The target is the molybdopterin synthase sulfur carrier subunit from Actinomycetes.

Target sequence: MTIDVKLPAALASECGGARHLDVDAPPGATLADVLDQIAAAHPRLGRRLRDEAGKLRRYVNIYIGDDESRRLQGLDTPVDGKDIQILPSIAGG

Starting nanobody, numbered sequentially along the chain: QWQLVESGGGLVQAGGSLRLSCTASGFTGPIKYNAWYRQTAGNEREWVAFINSKGWPSYAKSVKGRFTISRDNAKNTVYLQMNSLKPEDTAVYYCATVTSGRGGGLQWHWGQGTPVTVSS

Predicted structure:
Amino acid sequence: MTIDVKLPAALASECGGARHLDVDAPPGATLADVLDQIAAAHPRLGRRLRDEAGKLRRYVNIYIGDDESRRLQGLDTPVDGKDIQILPSIAGG
Amino acid sequence: QWQLVESGGGLVQAGGSLRLSCTASGFTGPIKYNAWYRQTAGNEREWVAFINSKGWPSYAKSVKGRFTISRDNAKNTVYLQMNSLKPEDTAVYYCATVTSGRGGGLQWHWGQGTPVTVSS
Repeated sequence: MTIDVKLPAALASECGGARHLDVDAPPGATLADVLDQIAAAHPRLGRRLRDEAGKLRRYVNIYIGDDESRRLQGLDTPVDGKDIQILPSIAGG
Repeated sequence: QWQLVESGGGLVQAGGSLRLSCTASGFTGPIKYNAWYRQTAGNEREWVAFINSKGWPSYAKSVKGRFTISRDNAKNTVYLQMNSLKPEDTAVYYCATVTSGRGGGLQWHWGQGTPVTVSS
């Protein structure tokens, strides 16, 4: 099962300008599993998403479907085949 | 001491098949995922395939449908079955084993590489 991961313009430069990534996410895959795959394929993008301890960077918000991941189980949240949107923190904030 | 031993490379005609193997030994920590990368002269290593500890694979677009990554846990061996090979697949193929380090960081371990040449 392939899900779509949508990127903001500010991050697309780290993966050749792509605004969308296709990620394989079988049943039971978590957000961490998805981010590990992204980091393998696009190491610079991976470093923009998580710090050296493996935590989501504070300026990054990730939505799984309609729900922001920190309001769910964070990196342990099952993605359940839903599309993912990665957004920066809103400027001015 | 850990080891990664790659094998199965060689020369093959376009349209042919090869199966690469990467056998791991001596690792003391949990493996987070395994991957295959490839590299041509003058270029950065390119990701080819990934399989995580749950056995879930993913592939670069250029190889999807032609290559299959798999793992045999009893043999501590990761495979890359390469079918329908093209001259563009010519590269040195590297296996990687990624383990969790202290603090959650990733530790990369690389094989020495196995050359694959696909002739037209």

All structures and outcomes here are computational predictions, not measurements.

## Mutant 1

The binder edits are tyrosine 33 to leucine, asparagine 52 to arginine, lysine 54 to arginine and tyrosine 59 to arginine. Tyr33 in CDR1 rests on target Asp36 and Ala40. In CDR2, Lys54 forms a salt bridge with target Asp33, while Asn52 and Tyr59 graze target Asp33 and Asp24, respectively.

This mutant is predicted to associate far less readily than the starting design. No reliable bound arrangement emerges, so the cause is unclear.

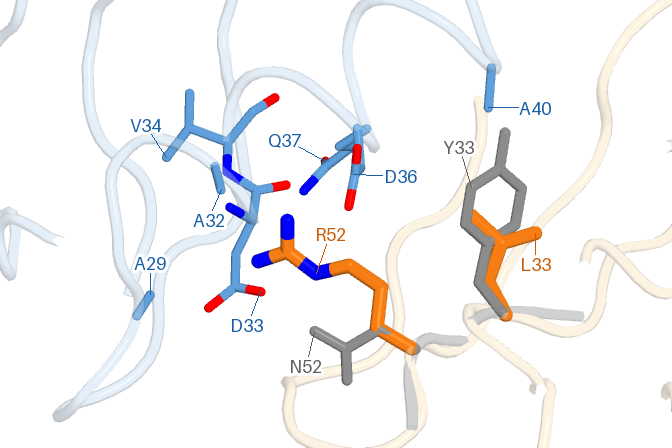
Tyrosine 33 to leucine and asparagine 52 to arginine, overlaid on the earlier pose, with old side chains gray, new ones orange and target residues, including Asp33, Asp36 and Ala40, blue. These views use one predicted model apiece and draw its polar contacts as dashes; the description keeps to bonds found in a majority of the models.

## Mutant 2

This mutant changes lysine 54 to histidine, tryptophan 56 to phenylalanine, serine 58 to aspartate and glycine 104 to tyrosine. Beside the Lys54 salt bridge, Trp56 covers target Pro26, Gly28, Ala29 and Asp33. Ser58 touches target Asp24 and hydrogen bonds to Gln37, and Gly104 in CDR3 brushes target Ala53.

With these edits, the modelled binder holds the target far less firmly, and its placement is uncertain. Repulsion between the new aspartate and target Asp24 may contribute.

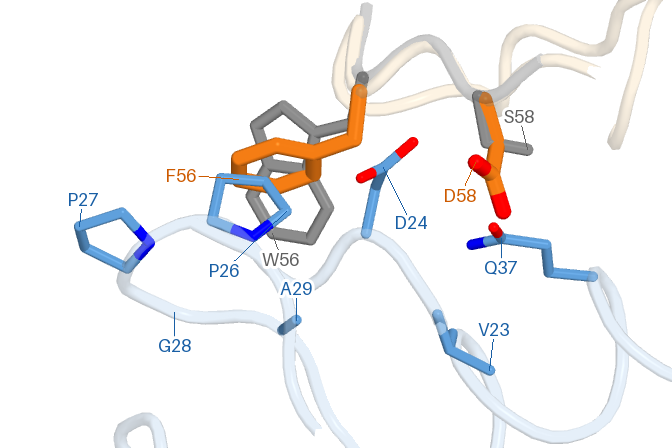
Tryptophan 56 to phenylalanine and serine 58 to aspartate, overlaid on the earlier pose near target Asp24, Pro26 and Gln37.

## Mutant 3

A single edit, tryptophan 56 to methionine, replaces the CDR2 ring lying against the target's Pro26 loop.

In short, the prediction is far worse, with no dependable pose. In this sequence, the broad ring may be needed to seat CDR2.

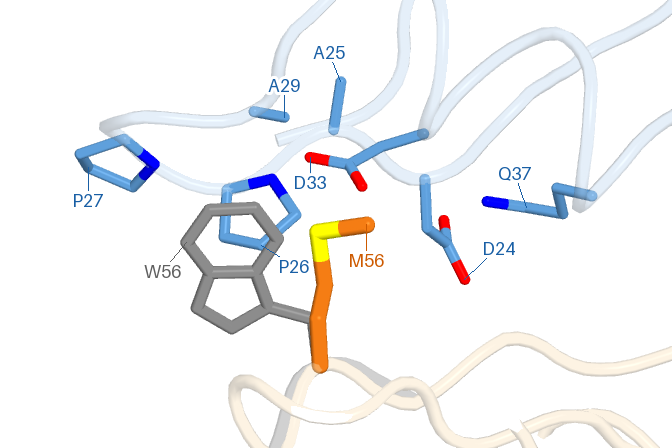
Tryptophan 56 to methionine, near target Pro26, Asp33 and Gln37.

## Mutant 4

The edits all fall in CDR2: asparagine 52 to serine, lysine 54 to threonine, tryptophan 56 to phenylalanine and serine 58 to leucine. The original residues together meet target Asp24, Asp33, Gln37 and the Pro26 loop.

Relative to the starting design, these edits greatly weaken the predicted association. The binding position is unresolved, though losing the lysine's charge and shrinking the ring are plausible costs.

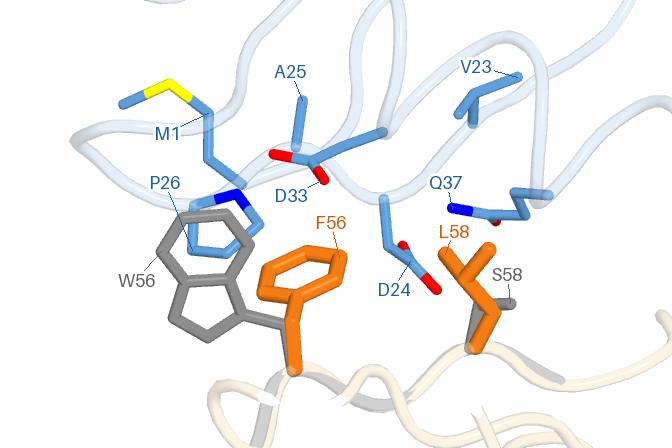
Tryptophan 56 to phenylalanine and serine 58 to leucine, overlaid on the earlier pose near target Asp24, Pro26 and Gln37.

## Mutant 5

The edit is phenylalanine 50 to asparagine. This CDR2 ring lies across Asp36, Gln37 and Ala40 on the target's helix.

Predicted affinity falls steeply, and no trustworthy complex emerges. A small polar amide probably cannot replace the ring's flat, nonpolar cover over the helix.

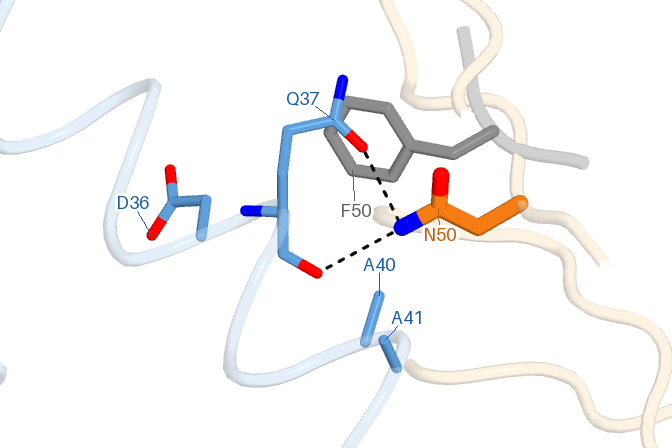
Phenylalanine 50 to asparagine, near target Asp36, Gln37 and Ala40.

## Mutant 6

This mutant combines lysine 32 to tyrosine, tyrosine 33 to glycine, phenylalanine 50 to asparagine and tryptophan 56 to glutamine. Lys32 in CDR1 pairs with target Asp36, and the aromatic residues cover the target's helix and adjoining loop.

It is expected to associate far less readily than the starting design, and has no clear pose. Removing so much aromatic surface along with a salt bridge is a likely reason.

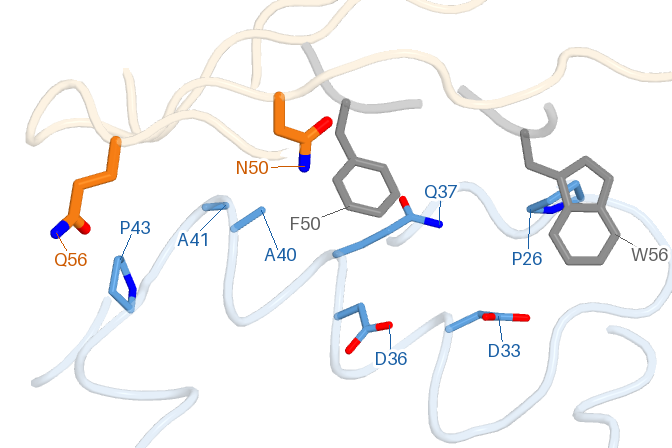
Phenylalanine 50 to asparagine and tryptophan 56 to glutamine, near target Pro26, Gln37 and Ala40.

## Mutant 7

The edits are serine 58 to arginine, tyrosine 59 to threonine, glycine 103 to glutamate and glycine 104 to aspartate. Ser58 meets target Asp24 and Gln37, Tyr59 skims Asp24, and both glycines lightly touch target Ala53.

With these edits, the binder is predicted to hold far less firmly, without a reliable placement. Arginine may crowd position 58, and the new acids may repel target Glu52.

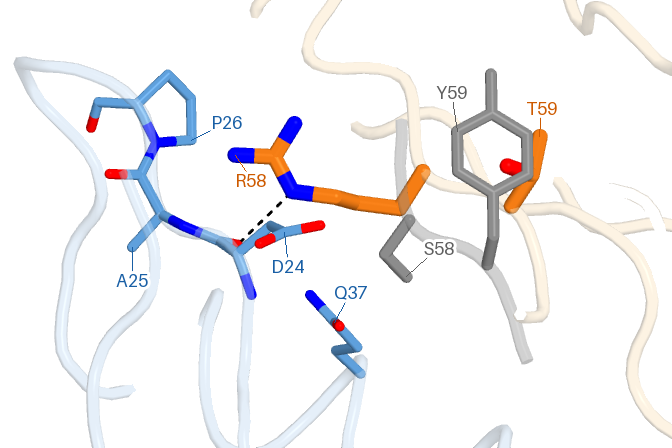
Serine 58 to arginine and tyrosine 59 to threonine, near target Asp24 and Gln37.

## Mutant 8

This mutant changes serine 58 to alanine and glycine 103 to leucine. Ser58 contacts target Asp24 and hydrogen bonds to Gln37, while Gly103 only just reaches target Ala53.

The computed verdict is far better, and this becomes the best design so far. Ala58 sits against target Gln37 without the hydrogen bond or the Asp24 contact, and Leu103 leans on target Ala53. Alanine may be easier to bury than a hydroxyl, and leucine adds nonpolar contact, but this mutant cannot separate their effects.

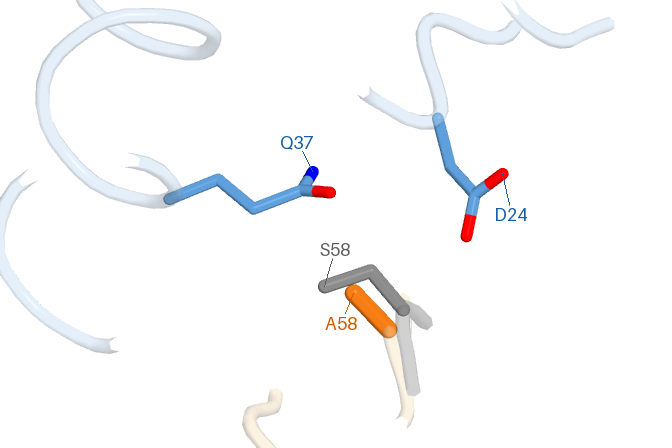
Serine 58 to alanine, near target Asp24 and Gln37.

## Mutant 9

The edits are tryptophan 56 to phenylalanine, alanine 58 to arginine, glycine 104 to isoleucine and glycine 105 to tyrosine. Trp56 covers the target's Pro26 loop, and Ala58 meets its Gln37. Gly104 skims target Glu52 through Gly54, and Gly105 shares a backbone hydrogen bond with Glu52.

Relative to the best design so far, the edits sharply weaken the modelled association and leave the pose uncertain. Bulky side chains may fit poorly where small residues approached the target.

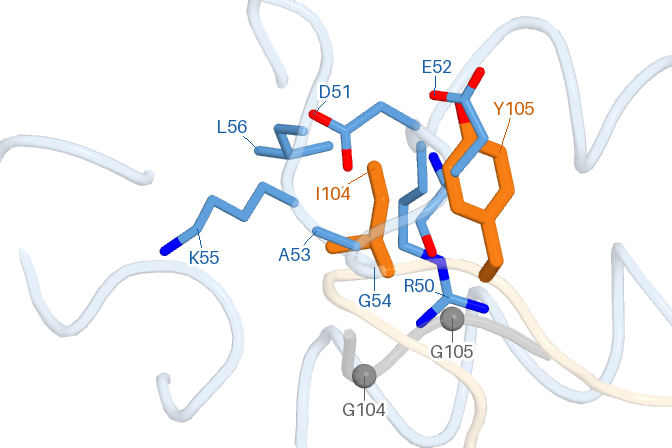
Glycine 104 to isoleucine and glycine 105 to tyrosine, overlaid on the earlier pose near target Glu52, Ala53 and Gly54.

## Mutant 10

The edit is glycine 29 to arginine, at a CDR1 position with no consistent target contact.

Predicted affinity rises, and the edit is carried forward. Arg29 makes no lasting contact either, and binder Lys32 loses its salt bridge to target Asp36, so the contacts do not explain the gain.

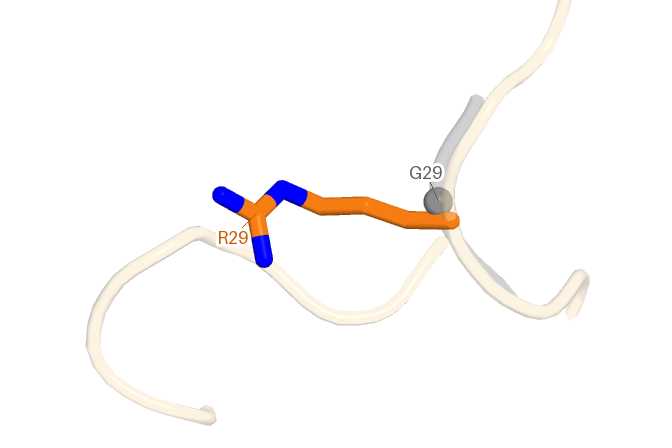
Glycine 29 to arginine, with no target residue close enough to show.

## Mutant 11

This mutant changes lysine 32 to arginine, tyrosine 33 to phenylalanine, tryptophan 56 to methionine and proline 57 to threonine. Lys32 now only grazes target Asp36, and Tyr33 rests on target Asp36 and Ala40. Trp56 covers the target's Pro26 loop, and Pro57 brushes its Asp24.

It is predicted to associate more readily than the best design so far, and all four edits are kept. Arg32 restores the salt bridge to target Asp36, despite lying near the like-charged target Arg50. Phe33 and Thr57 keep their predecessors' contacts, and Met56 lies against target Pro26, Asp33 and Gln37. Binder Lys54 gains packing against target Asp33 and a hydrogen bond to the target's Gly28 backbone.

Methionine 56 alone was strongly disfavored in mutant 3, so its effect appears to depend on the surrounding sequence. No single edit can take the credit.

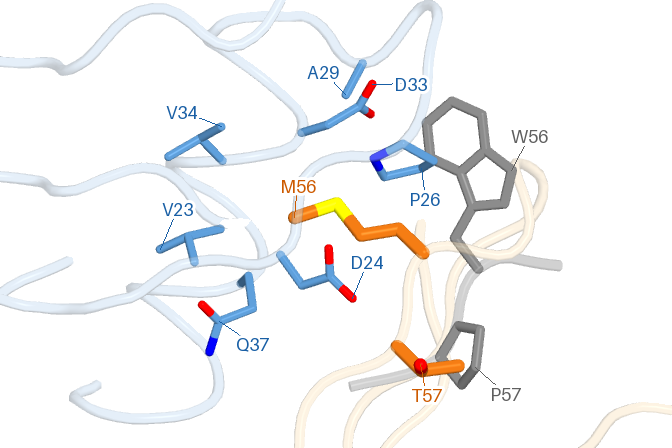
Tryptophan 56 to methionine and proline 57 to threonine, near target Asp24, Pro26, Asp33 and Gln37.

## Mutant 12

The edits are phenylalanine 33 to asparagine, methionine 56 to leucine, leucine 103 to glycine and glycine 104 to aspartate. Phe33 and Met56 both contact the target's helix, Leu103 rests on target Ala53, and Gly104 skims target Ala53 and Gly54.

With these edits, the modelled binder holds far less firmly and cannot be placed with confidence. Losing the ring at position 33 is one possible cause among several.

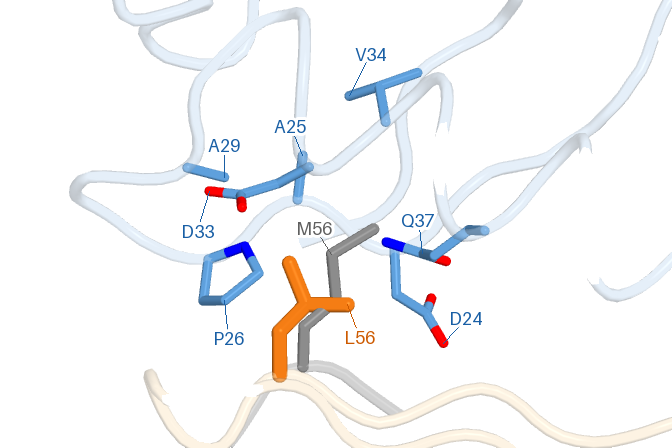
Methionine 56 to leucine, near target Pro26, Asp33 and Gln37.

## Mutant 13

The single edit, leucine 103 to glycine, removes the CDR3 side chain resting on target Ala53.

In a word, the prediction is neutral, and Leu103 stays. Gly103 scarcely reaches Ala53, so that packing seems to add little. This points toward alanine 58 as the useful edit in mutant 8, although the surrounding sequence has since changed.

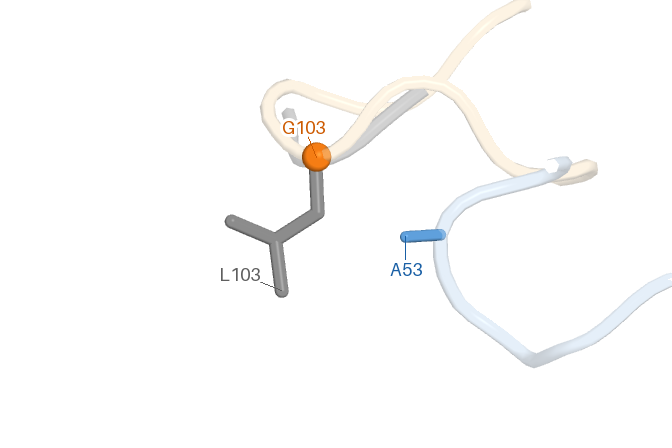
Leucine 103 to glycine, beside target Ala53.

## Mutant 14

This mutant changes phenylalanine 33 to serine, asparagine 52 to glycine, lysine 54 to arginine and leucine 103 to isoleucine. Phe33 covers target Asp36 and Ala40, Asn52 grazes target Asp33, Lys54 engages target Gly28 and Asp33, and Leu103 meets target Ala53.

Relative to the best design so far, the edits greatly weaken the predicted association. Ser33 and Gly52 make no stable contact, and Arg54 retains only the salt bridge. Binder Glu44 also loses its salt bridge to target Arg44. These losses apparently outweigh new contacts from Ile103 to target Glu52 and from binder Trp108 to target Ala40.

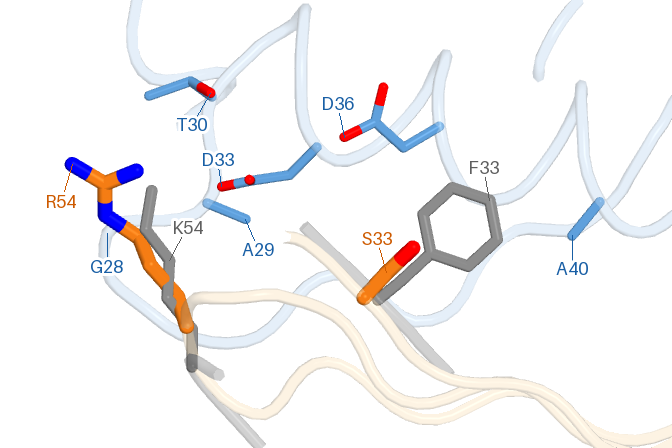
Lysine 54 to arginine and phenylalanine 33 to serine, near target Gly28, Asp33, Asp36 and Ala40.

## Mutant 15

The edit is glycine 105 to tyrosine. In the best design so far, this CDR3 glycine shares a backbone hydrogen bond with target Ala53.

Computed affinity falls. Tyr105 lies against target Glu52 and Ala53, and binder Arg32 gains packing against target Asp36. However, the backbone bond disappears, along with the binder's Leu103 contact and Glu44 salt bridge. The ring may shift a loop that glycine lets approach closely.

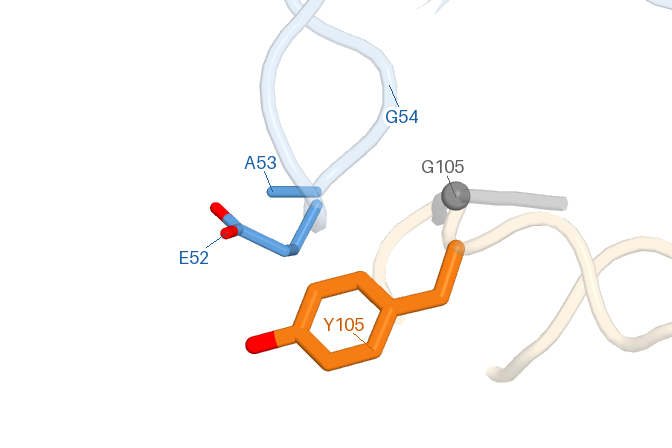
Glycine 105 to tyrosine, near target Glu52, Ala53 and Gly54.

## Mutant 16

The edits are phenylalanine 50 to aspartate and glycine 105 to aspartate. Phe50 covers target Asp36, Gln37 and Ala40, and Gly105 hydrogen bonds to the backbone of target Ala53.

This mutant is predicted to associate far less readily, with no convincing pose. As in mutant 5, losing the ring probably hurts, and the new acids may also repel target Asp36 and Glu52.

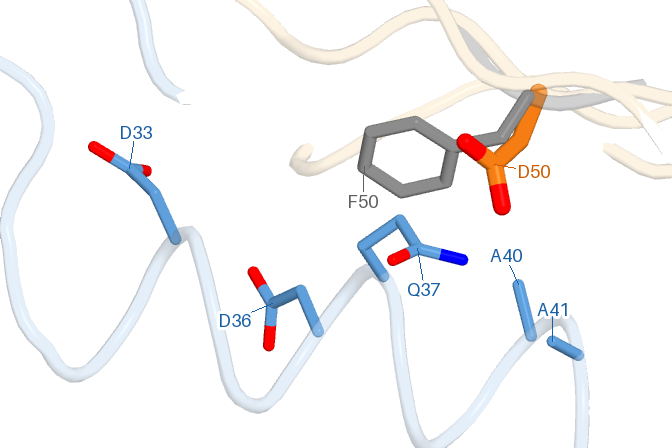
Phenylalanine 50 to aspartate, overlaid on the earlier pose near target Asp36, Gln37 and Ala40.

## The design and its interface

The best design overall is mutant 11, predicted to bind far better than the start, with a confidently modelled interface. It carries Arg29, Arg32, Phe33, Met56, Thr57, Ala58 and Leu103.

Final sequence: QWQLVESGGGLVQAGGSLRLSCTASGFTRPIRFNAWYRQTAGNEREWVAFINSKGMTAYAKSVKGRFTISRDNAKNTVYLQMNSLKPEDTAVYYCATVTSGRLGGLQWHWGQGTPVTVSS

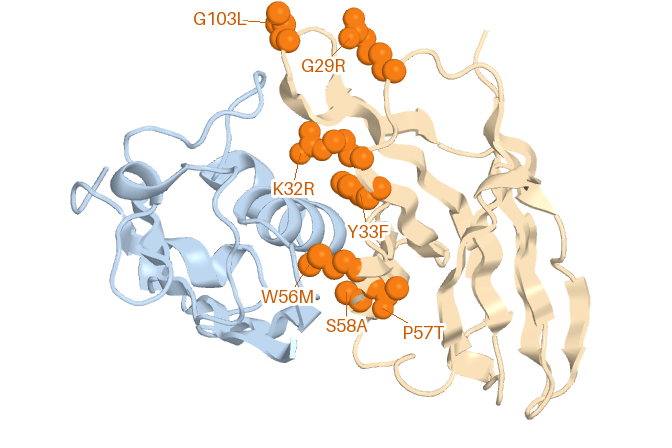
The whole final complex, with the target pale blue, the binder pale orange and side chains that differ from the start as orange spheres.

The predictions favor aromatic cover over the target's helix around Ala40, supplied by binder Phe33, Phe50 and framework Trp47, with the clearest evidence for Phe50. They also favor positive side chains at binder positions 32 and 54, facing target Asp36 and Asp33. The unedited framework adds a hydrogen bond from Tyr37 to the backbone of target Ala40 and a salt bridge from Glu44 to target Arg44.

Small residues appear to suit the close approaches: alanine at binder position 58 against target Gln37, and glycine at 105 against the backbone of target Ala53. Binder position 56 takes a large nonpolar side chain against target Pro26, with methionine favored only alongside other edits, while position 103 tolerates either leucine or glycine.

The predictions argue against small polar replacements for the binder's rings and against bulk at position 105. Large residues at 58 and new acids facing the target's acidic surface also look unfavorable, though that evidence comes only from combined edits.